Design review of a minibinder against a Ferruginibacter DUF4174 protein

The target, a DUF4174 domain-containing protein from Ferruginibacter sp.: MNQMIFFSTMIVCLSGIVSSDTDKRQLLLFTQNKDTGLAEKQLAIWTEAQAEMQERDLTITVIAGNELLYKKYKVDSQTDFTVILLGKDGIEKLRTQNLLTANKLFALIDAMPMRRQEMRKKEKNQ

The starting design, a 91-residue minibinder: DREIRKKLPLLALIAQIAVRPTFPLSDEFRLRMFKRFAELAKEIKKMGDKKAIKITKEIAKEALKLAEKNLGKELFKKAKKILEKALKELQ

The predicted pose of the binder on its target:
């Protein structure tokens, strides 16, 4: 049995960062090599809410020490911590340098038109 | 135990971050994730939950296999030392 996958299912491969992946919402976590404290706290928040994250098709990619991606997403290399949410359309929906609580993340996603449509579709299929 | 239900998913996620070759991470960051894995494994061992310890050992073995397959030679040498030490301490 692959226990790693059983206990954490939110990770997507790097290729998902290259836009046009329309079945997943992407959380990009930019962190420093030296101090991973905020990144670890953020990951703990998200793993605690893993079921709700999965229900919203959320995936996580961690980025550290990659100048091209820092430039591509215009992330300040001097900032210790940045979280970016990309919608299923690949468009940036949120950017913050502060811890992103599960409640705030879900409230933002649940207000999106595509998410509201998904929720209506799930209600009809019940 | 609530602490076990929190620590195992986080430990599994950290292991996946450390060994996934497609994540855009420096070797330095990956080593910190392996070290953090070992710290969490030690915390789980101290809690004395035999089932959680067994699962942690299995994740460490999976991480060792993936590190050998996916990571560069020098990084794997360092990760192997960390993971094998963690496995011995989980015995």
């Amino acid at each position: 049995m692959n226990q790693m996958i059983f206990f954490s299912t939110m990770i997507v491969c790097l290729s998902g960062i290259v836009s046009s992946d329309t079945d997943k919402r992407q959380l990009l976590l930019f962190t420093q090599n030296k101090d991973t404290g905020l990144a670890e706290k953020q990951l703990a928040i998200w793993t605690e809410a893993q079921a709700e994250m999965q229900e919203r098709d959320l995936t996580i990619t961690v980025i550290a020490g990659n100048e091209l991606l820092y430039k591509k997403y215009k992330v300040d290399s001097q900032t210790d911590f940045t979280v970016i949410l990309l919608g299923k359309d690949g468009i940036e929906k949120l950017r913050t340098q502060n811890l992103l609580t599960a409640n705030k993340l879900f409230a933002l996603i649940d207000a999106m038109p595509m998410r509201r449509q998904e929720m209506r579709k799930k209600e009809k299929n019940q | 135990d609530r602490e076990i239900r929190k620590k195992l998913p986080l430990l599994a996620l950290i292991a996946q971050i450390a060994v996934r070759p497609t994540f855009p991470l420096s070797d330095e960051f990956r080593l910190r994730m392996f070290k953090r894995f070992a710290e969490l494994a030690k915390e789980i061992k101290k809690m004395g939950d035999k089932k959680a310890i067994k699962i942690t050992k299995e994740i460490a073995k999976e991480a060792l296999k993936l590190a050998e397959k996916n990571l560069g030679k020098e990084l794997f040498k360092k990760a192997k030392k960390i993971l094998e030490k963690a496995l011995k301490e989980l015995q």

In the starting model, the binder's first helix lay against the target's Met4, Phe7, Leu43 and Thr47. The loop after it ran along the target strand from Thr61 to Ala64. The second helix met the target's Asn33 and Glu40, and the third touched its N-terminal residues. Every structure here was computed, and every binding outcome is a prediction drawn from a modeled interface, not a measurement.

The R36F+I59L variant's predicted affinity sank far below that of the starting design. The binder's Arg36, in the second helix, had formed a salt bridge with the target's Glu40, and Ile59, in the third, had rested on the target's Gln3 and Met4. Phenylalanine cannot supply that charge, but the variant had no reliable pose, and neither swap was tested alone.

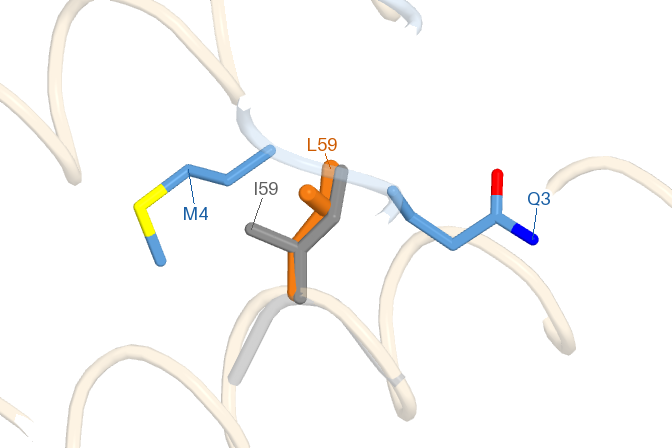
I59L beside the target's Gln3 and Met4, overlaid on the earlier pose, with the old side chain gray, the new one orange and target residues blue. These views use one predicted model apiece and draw its polar contacts as dashes; a bond that most other predictions lack is treated as absent in the text.

The R20L mutant was expected to bind far less avidly than the starting design. The binder's loop residue Arg20 had only grazed the target's Ile11 and Val12, yet with leucine the complex could not be modeled with confidence. Such light contact did not explain the loss.

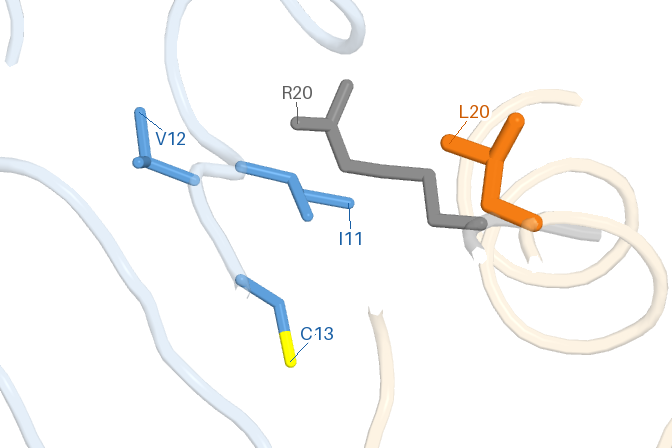
R20L with the target's Ile11, Val12 and Cys13.

The binder with P9A+F23Q+F29Y was predicted to outbind the starting design by a wide margin. In the loop, Phe23 had lain against the target's Ile11 and Thr61, whereas Gln23 hydrogen-bonded to the backbone of the target's Ile60 and Val62. In the second helix, Tyr29 kept phenylalanine's contacts with the target's Thr31, Asn33 and Ala64, but not Thr36 or Val62. Ala9, like the proline, touched only lightly. The pose shifted, and the first helix lost packing on the target's Met4. An amide suits exposed strand backbone, though no swap could be credited separately. This became the best design so far.

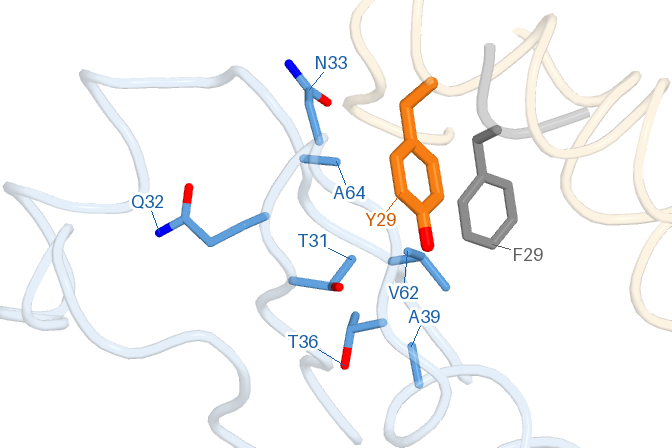
F29Y among target residues including Thr31, Asn33 and Ala64.

The L8E+L10I+I17Y variant's computed affinity fell far below the best design so far. In the binder's first helix, Glu8 gave up leucine's contact with the target's Phe7. Ile10 kept the target's Glu40 but lost Leu43 and Ala44, and Tyr17 traded the target's Leu43 for Ile60. Weaker hydrophobic packing along this helix was a plausible cause.

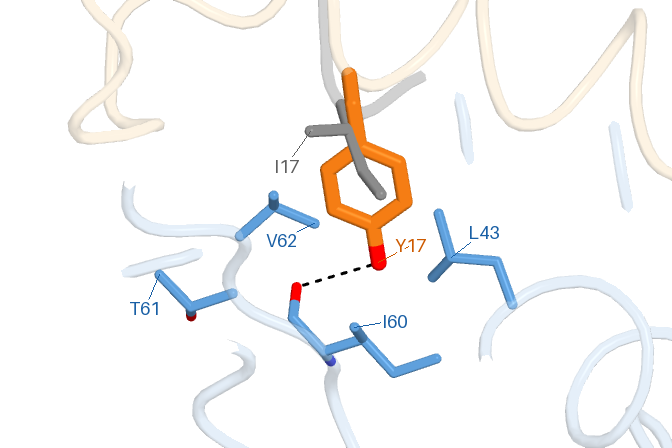
I17Y with the target's Leu43, Ile60, Thr61 and Val62.

The A15P mutant was expected to bind much less avidly than the best design so far. The binder's Ala15 had only brushed the target's Leu14; proline made no lasting contact, and the pose moved. Proline lacks the backbone NH that a helix needs, so it probably distorted the first helix.

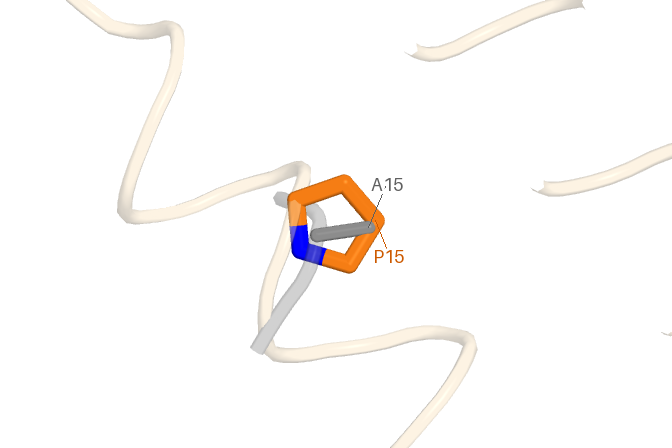
A15P with the old binder overlaid on the new pose and no target residue near enough to draw.

The binder with L40F+E62K+L66N underperformed the best design so far in the prediction. Phe40, in the second helix, pressed on the target's Glu40, which leucine had hardly reached. In the third helix, Glu62 and Leu66 had both lain against the target's Leu14, but their replacements made no stable contact, and the pose shifted. Those losses may have outweighed the added packing.

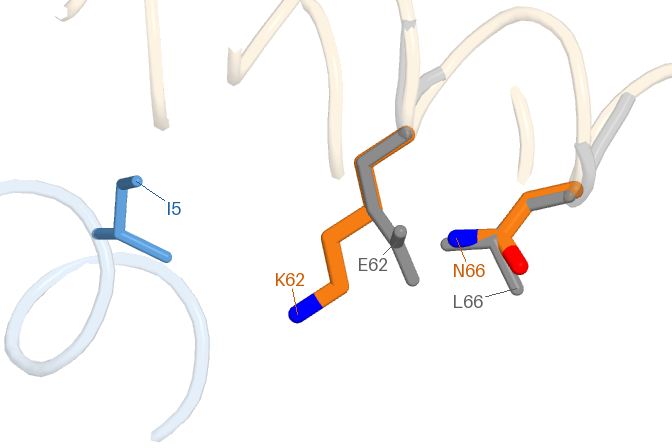
E62K+L66N near the target's Ile5, with the old binder overlaid on the new pose.

The P24V variant's predicted affinity dropped far below the best design so far. The binder's Pro24 had nestled against the target's Thr61, Val62, Ile63 and Leu69, with a backbone hydrogen bond to Ala64. Valine kept that bond, added another to the target's Val62, and exchanged packing on Thr61 and Val62 for Ile17 and Asn66. These contacts did not explain the drop, though a branched side chain may have fitted the loop poorly.

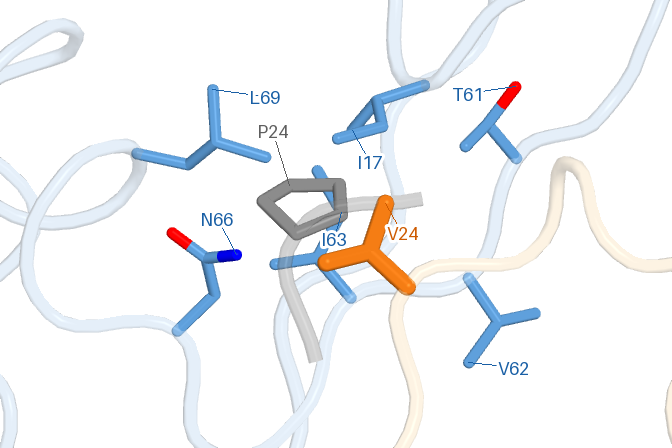
P24V among target residues including Ile17, Val62, Ile63 and Leu69.

The Q23Y+L25D+I55A mutant was expected to bind far less avidly than the best design so far, and yielded no dependable pose. It removed the binder's Gln23 amide from the target strand, put a charge where Leu25 had covered the target's Val62 and Ile63, and shortened Ile55, which had met the target's Phe7. Any of these could have contributed.

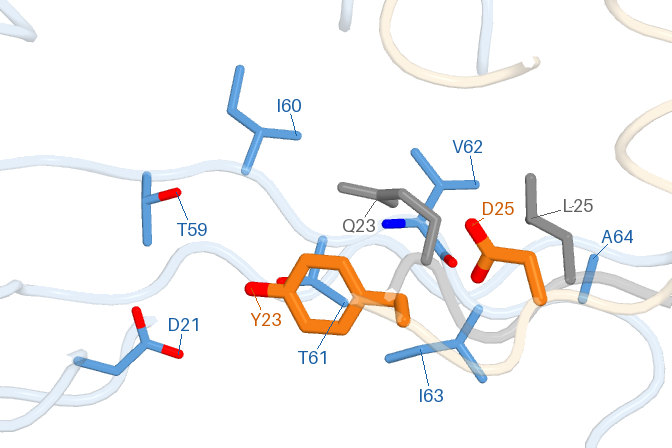
Q23Y+L25D along the target's Ile60 to Ala64, overlaid on the earlier pose.

The binder with L8F+S26W+M33I was predicted to fall well short of the best design so far. The binder's Ser26 had hydrogen-bonded to the target's Asn33 and, backbone to backbone, to Ala64. Leu8 had rested on the target's Phe7, and Met33 had skimmed Leu43. No trustworthy pose emerged; tryptophan may have crowded the loop, but it was not tested alone.

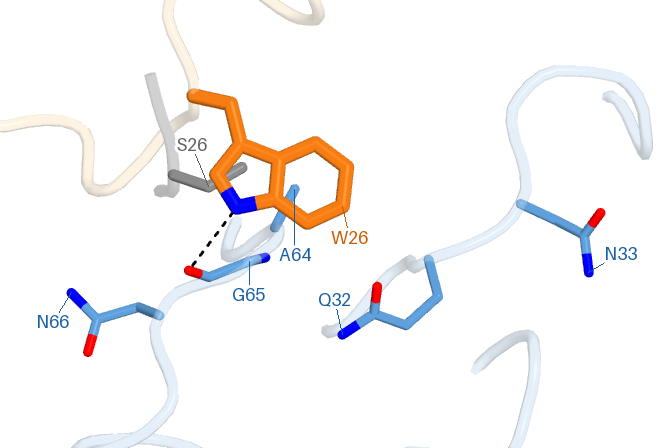
S26W with target residues including Asn33, Ala64 and Gly65.

The L25W variant's modeled affinity sank far below the best design so far. The binder's Leu25 had fitted against the target's Val62 and Ile63, and tryptophan left no credible pose. Taken with the earlier aspartate, this suggested a need for a moderately sized hydrophobic side chain.

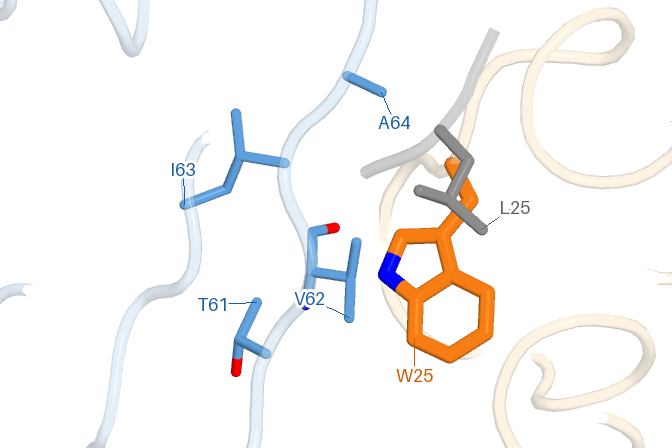
L25W beside the target's Thr61 to Ala64, overlaid on the earlier pose.

The E28D mutant was expected to bind more avidly than the best design so far, and replaced it. Both acids, near the start of the binder's second helix, only brushed the target's Asn33, so contacts did not explain the gain. Aspartate may have steadied the beginning of that helix.

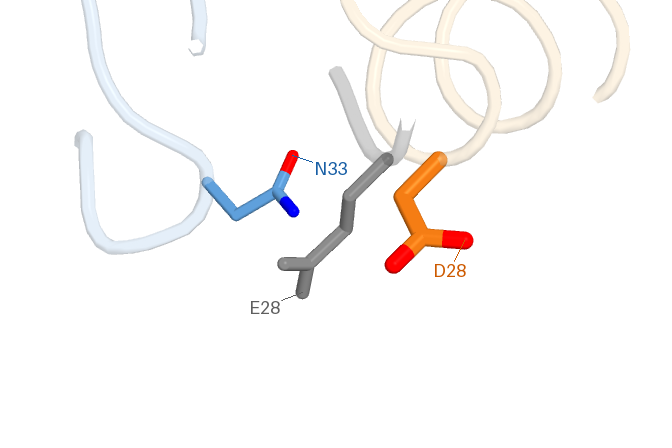
E28D beside the target's Asn33.

The binder with A9Y+Y29S was predicted to underperform the best design so far badly, and had no convincing pose. The binder's Ala9 had sat lightly by the target's Met10 and Thr47. Tyr29 had hydrogen-bonded to the target's Thr31 and covered Gln32, Asn33 and Ala64. Added bulk at the first site or the missing ring at the second could have been responsible.

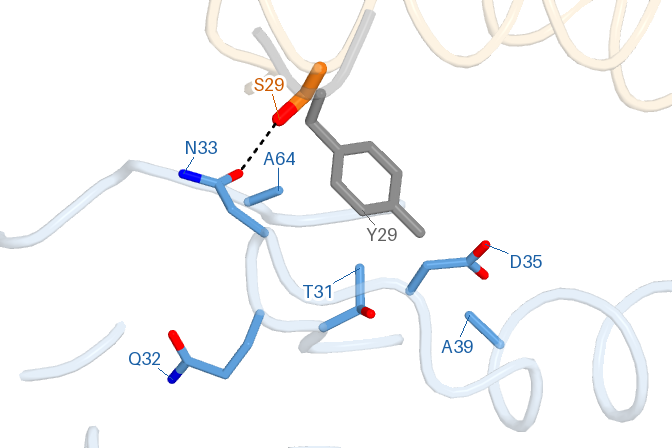
Y29S among target residues including Thr31, Gln32, Asn33 and Ala64.

The T22V+P24Y variant's predicted affinity fell far below the best design so far. In the binder's loop, Val22 lost threonine's faint touch on the target's Ile17. Tyr24 kept the backbone bond to the target's Ala64 but left Val62, and neighboring Gln23 lost its bonds to the strand. Bulk at position 24 was again a possible cause.

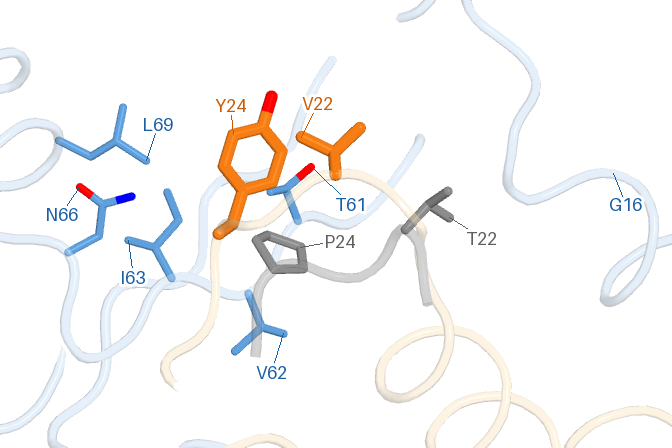
T22V+P24Y with target residues including Thr61, Ile63 and Leu69.

The A9I+L40K mutant was expected to bind much less avidly than the best design so far. The binder's Ile9 packed against the target's Phe6, Met10 and Thr47, while Lys40, like leucine, scarcely reached the target's Glu40. Elsewhere, the binder's Leu10 lost the target's Glu40, and Gln23 lost its bond to Ile60. The larger residue at position 9 may have pushed neighboring contacts out of place.

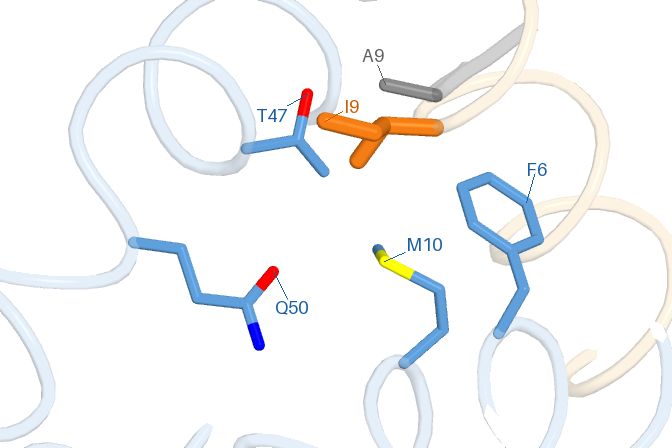
A9I with the target's Phe6, Met10, Thr47 and Gln50.

The binder with R32Y+I55K outbound the best design so far in the prediction, and was carried forward. Arg32, in the second helix, had hydrogen-bonded to the backbone of the target's Gln32, Asn33 and Asp35, whereas tyrosine made no persistent contact. Lys55 grazed the target's Met4, where isoleucine had by then lost contact. The binder's Ile14 took over packing on the target's Glu40 from Arg36. These changes offered no clear reason for the gain.

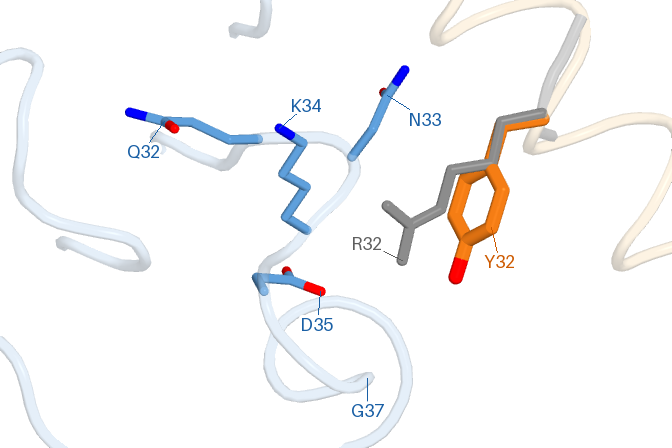
R32Y near the target's Gln32, Asn33, Lys34 and Asp35.

The P24A variant's predicted affinity stayed about level with the best design so far, which was retained. Alanine kept the backbone bond to the target's Ala64 but packed only on Ile63. The binder's Gln23 exchanged its strand bonds for a backbone bond to the target's Asn66, while Arg20 bonded to the backbone of the target's Ile60. Position 24 apparently tolerated a smaller residue better than a bulkier one.

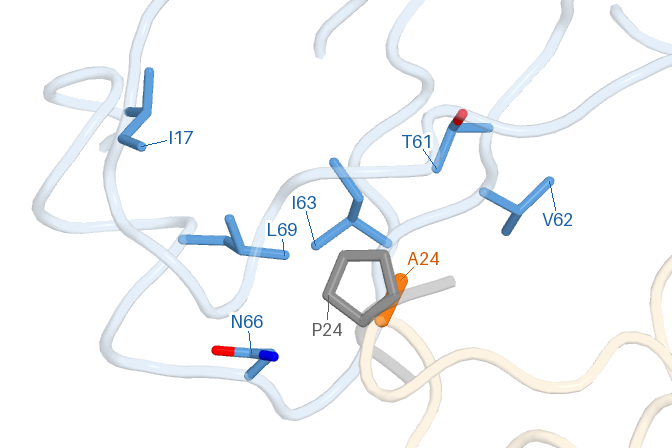
P24A among target residues including Thr61, Val62, Ile63 and Leu69.

The K6R+D28T+Y29S mutant was expected to bind less avidly than the best design so far. The binder's Arg6 preserved lysine's salt bridge with the target's Glu48, and Thr28, like aspartate, merely brushed the target's Asn33. Ser29 hydrogen-bonded to that asparagine and kept Ala64, but lost the ring's packing on the target's Thr31, Gln32 and Asn33. The pose shifted, and the lost ring was a plausible, though unisolated, cause.

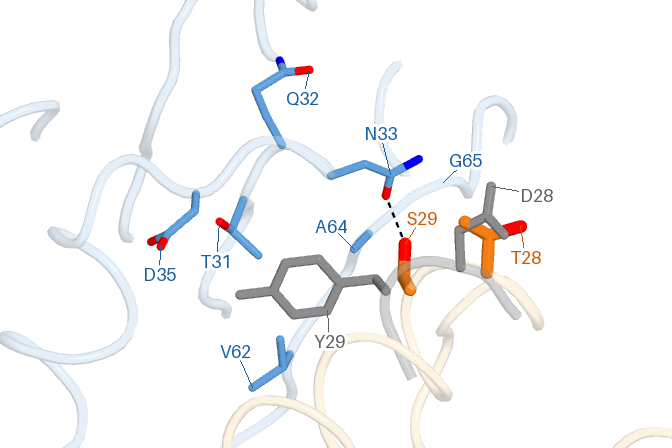
D28T+Y29S with target residues including Thr31, Asn33 and Ala64.

The binder with Q16P+E62H was predicted to fall far short of the best design so far. Pro16 lost glutamine's contact with the target's Phe7, and the binder's Ile14 came away from the target's Glu40. Neither residue at position 62 held a contact. As at position 15, proline probably disrupted the first helix.

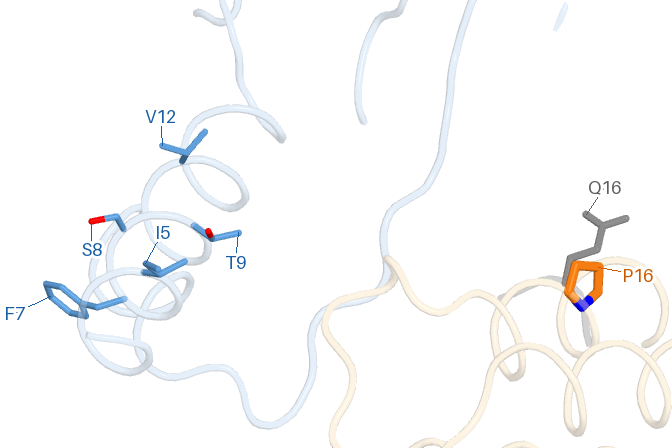
Q16P near target residues including Phe7, Ser8 and Val12.

The best design overall carried P9A+F23Q+E28D+F29Y+R32Y+I55K. It was predicted to bind far better than the starting design, with a confidently modeled interface.

Its sequence: DREIRKKLALLALIAQIAVRPTQPLSDDYRLYMFKRFAELAKEIKKMGDKKAIKKTKEIAKEALKLAEKNLGKELFKKAKKILEKALKELQ

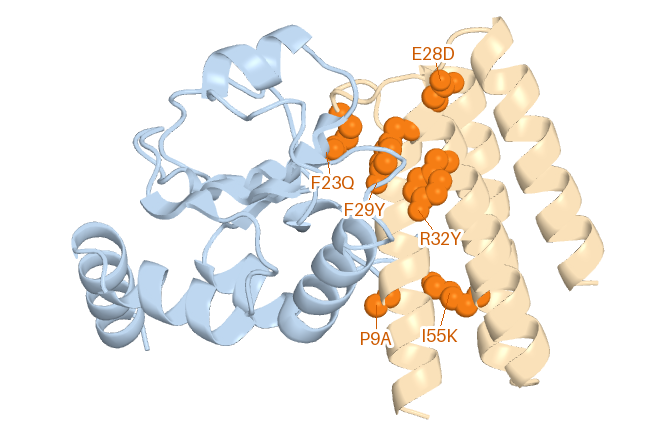
The final complex, with the target pale blue, the binder pale orange and side chains that differ from the start as orange spheres.

The predictions favored an unbroken first helix, with aliphatic Leu10, Leu13 and Ile17 covering the target's Leu43 and its neighbors, and Ala12, Leu13 and Gln16 meeting the target's Phe7. The binder's Lys6 and Arg36 supplied positive charges for the target's Glu48 and Glu40. Along the target strand from Ile60 to Ala64, the favored loop had glutamine at 23, proline or alanine at 24, leucine at 25 and serine at 26, with positions 24 and 26 pairing backbone to backbone with Ala64. In the second helix, an aromatic ring at 29 covered the target's Thr31 to Asn33, and aspartate was preferred to glutamate at 28.

The predictions argued against proline in the middle of the first helix, valine at 24, tryptophan at 25 and leucine in place of Arg20, despite that arginine's sparse contacts. Large side chains at 9, 24 and 26, a charge at 25 and serine at 29 also looked unfavorable, though that evidence came from combined swaps.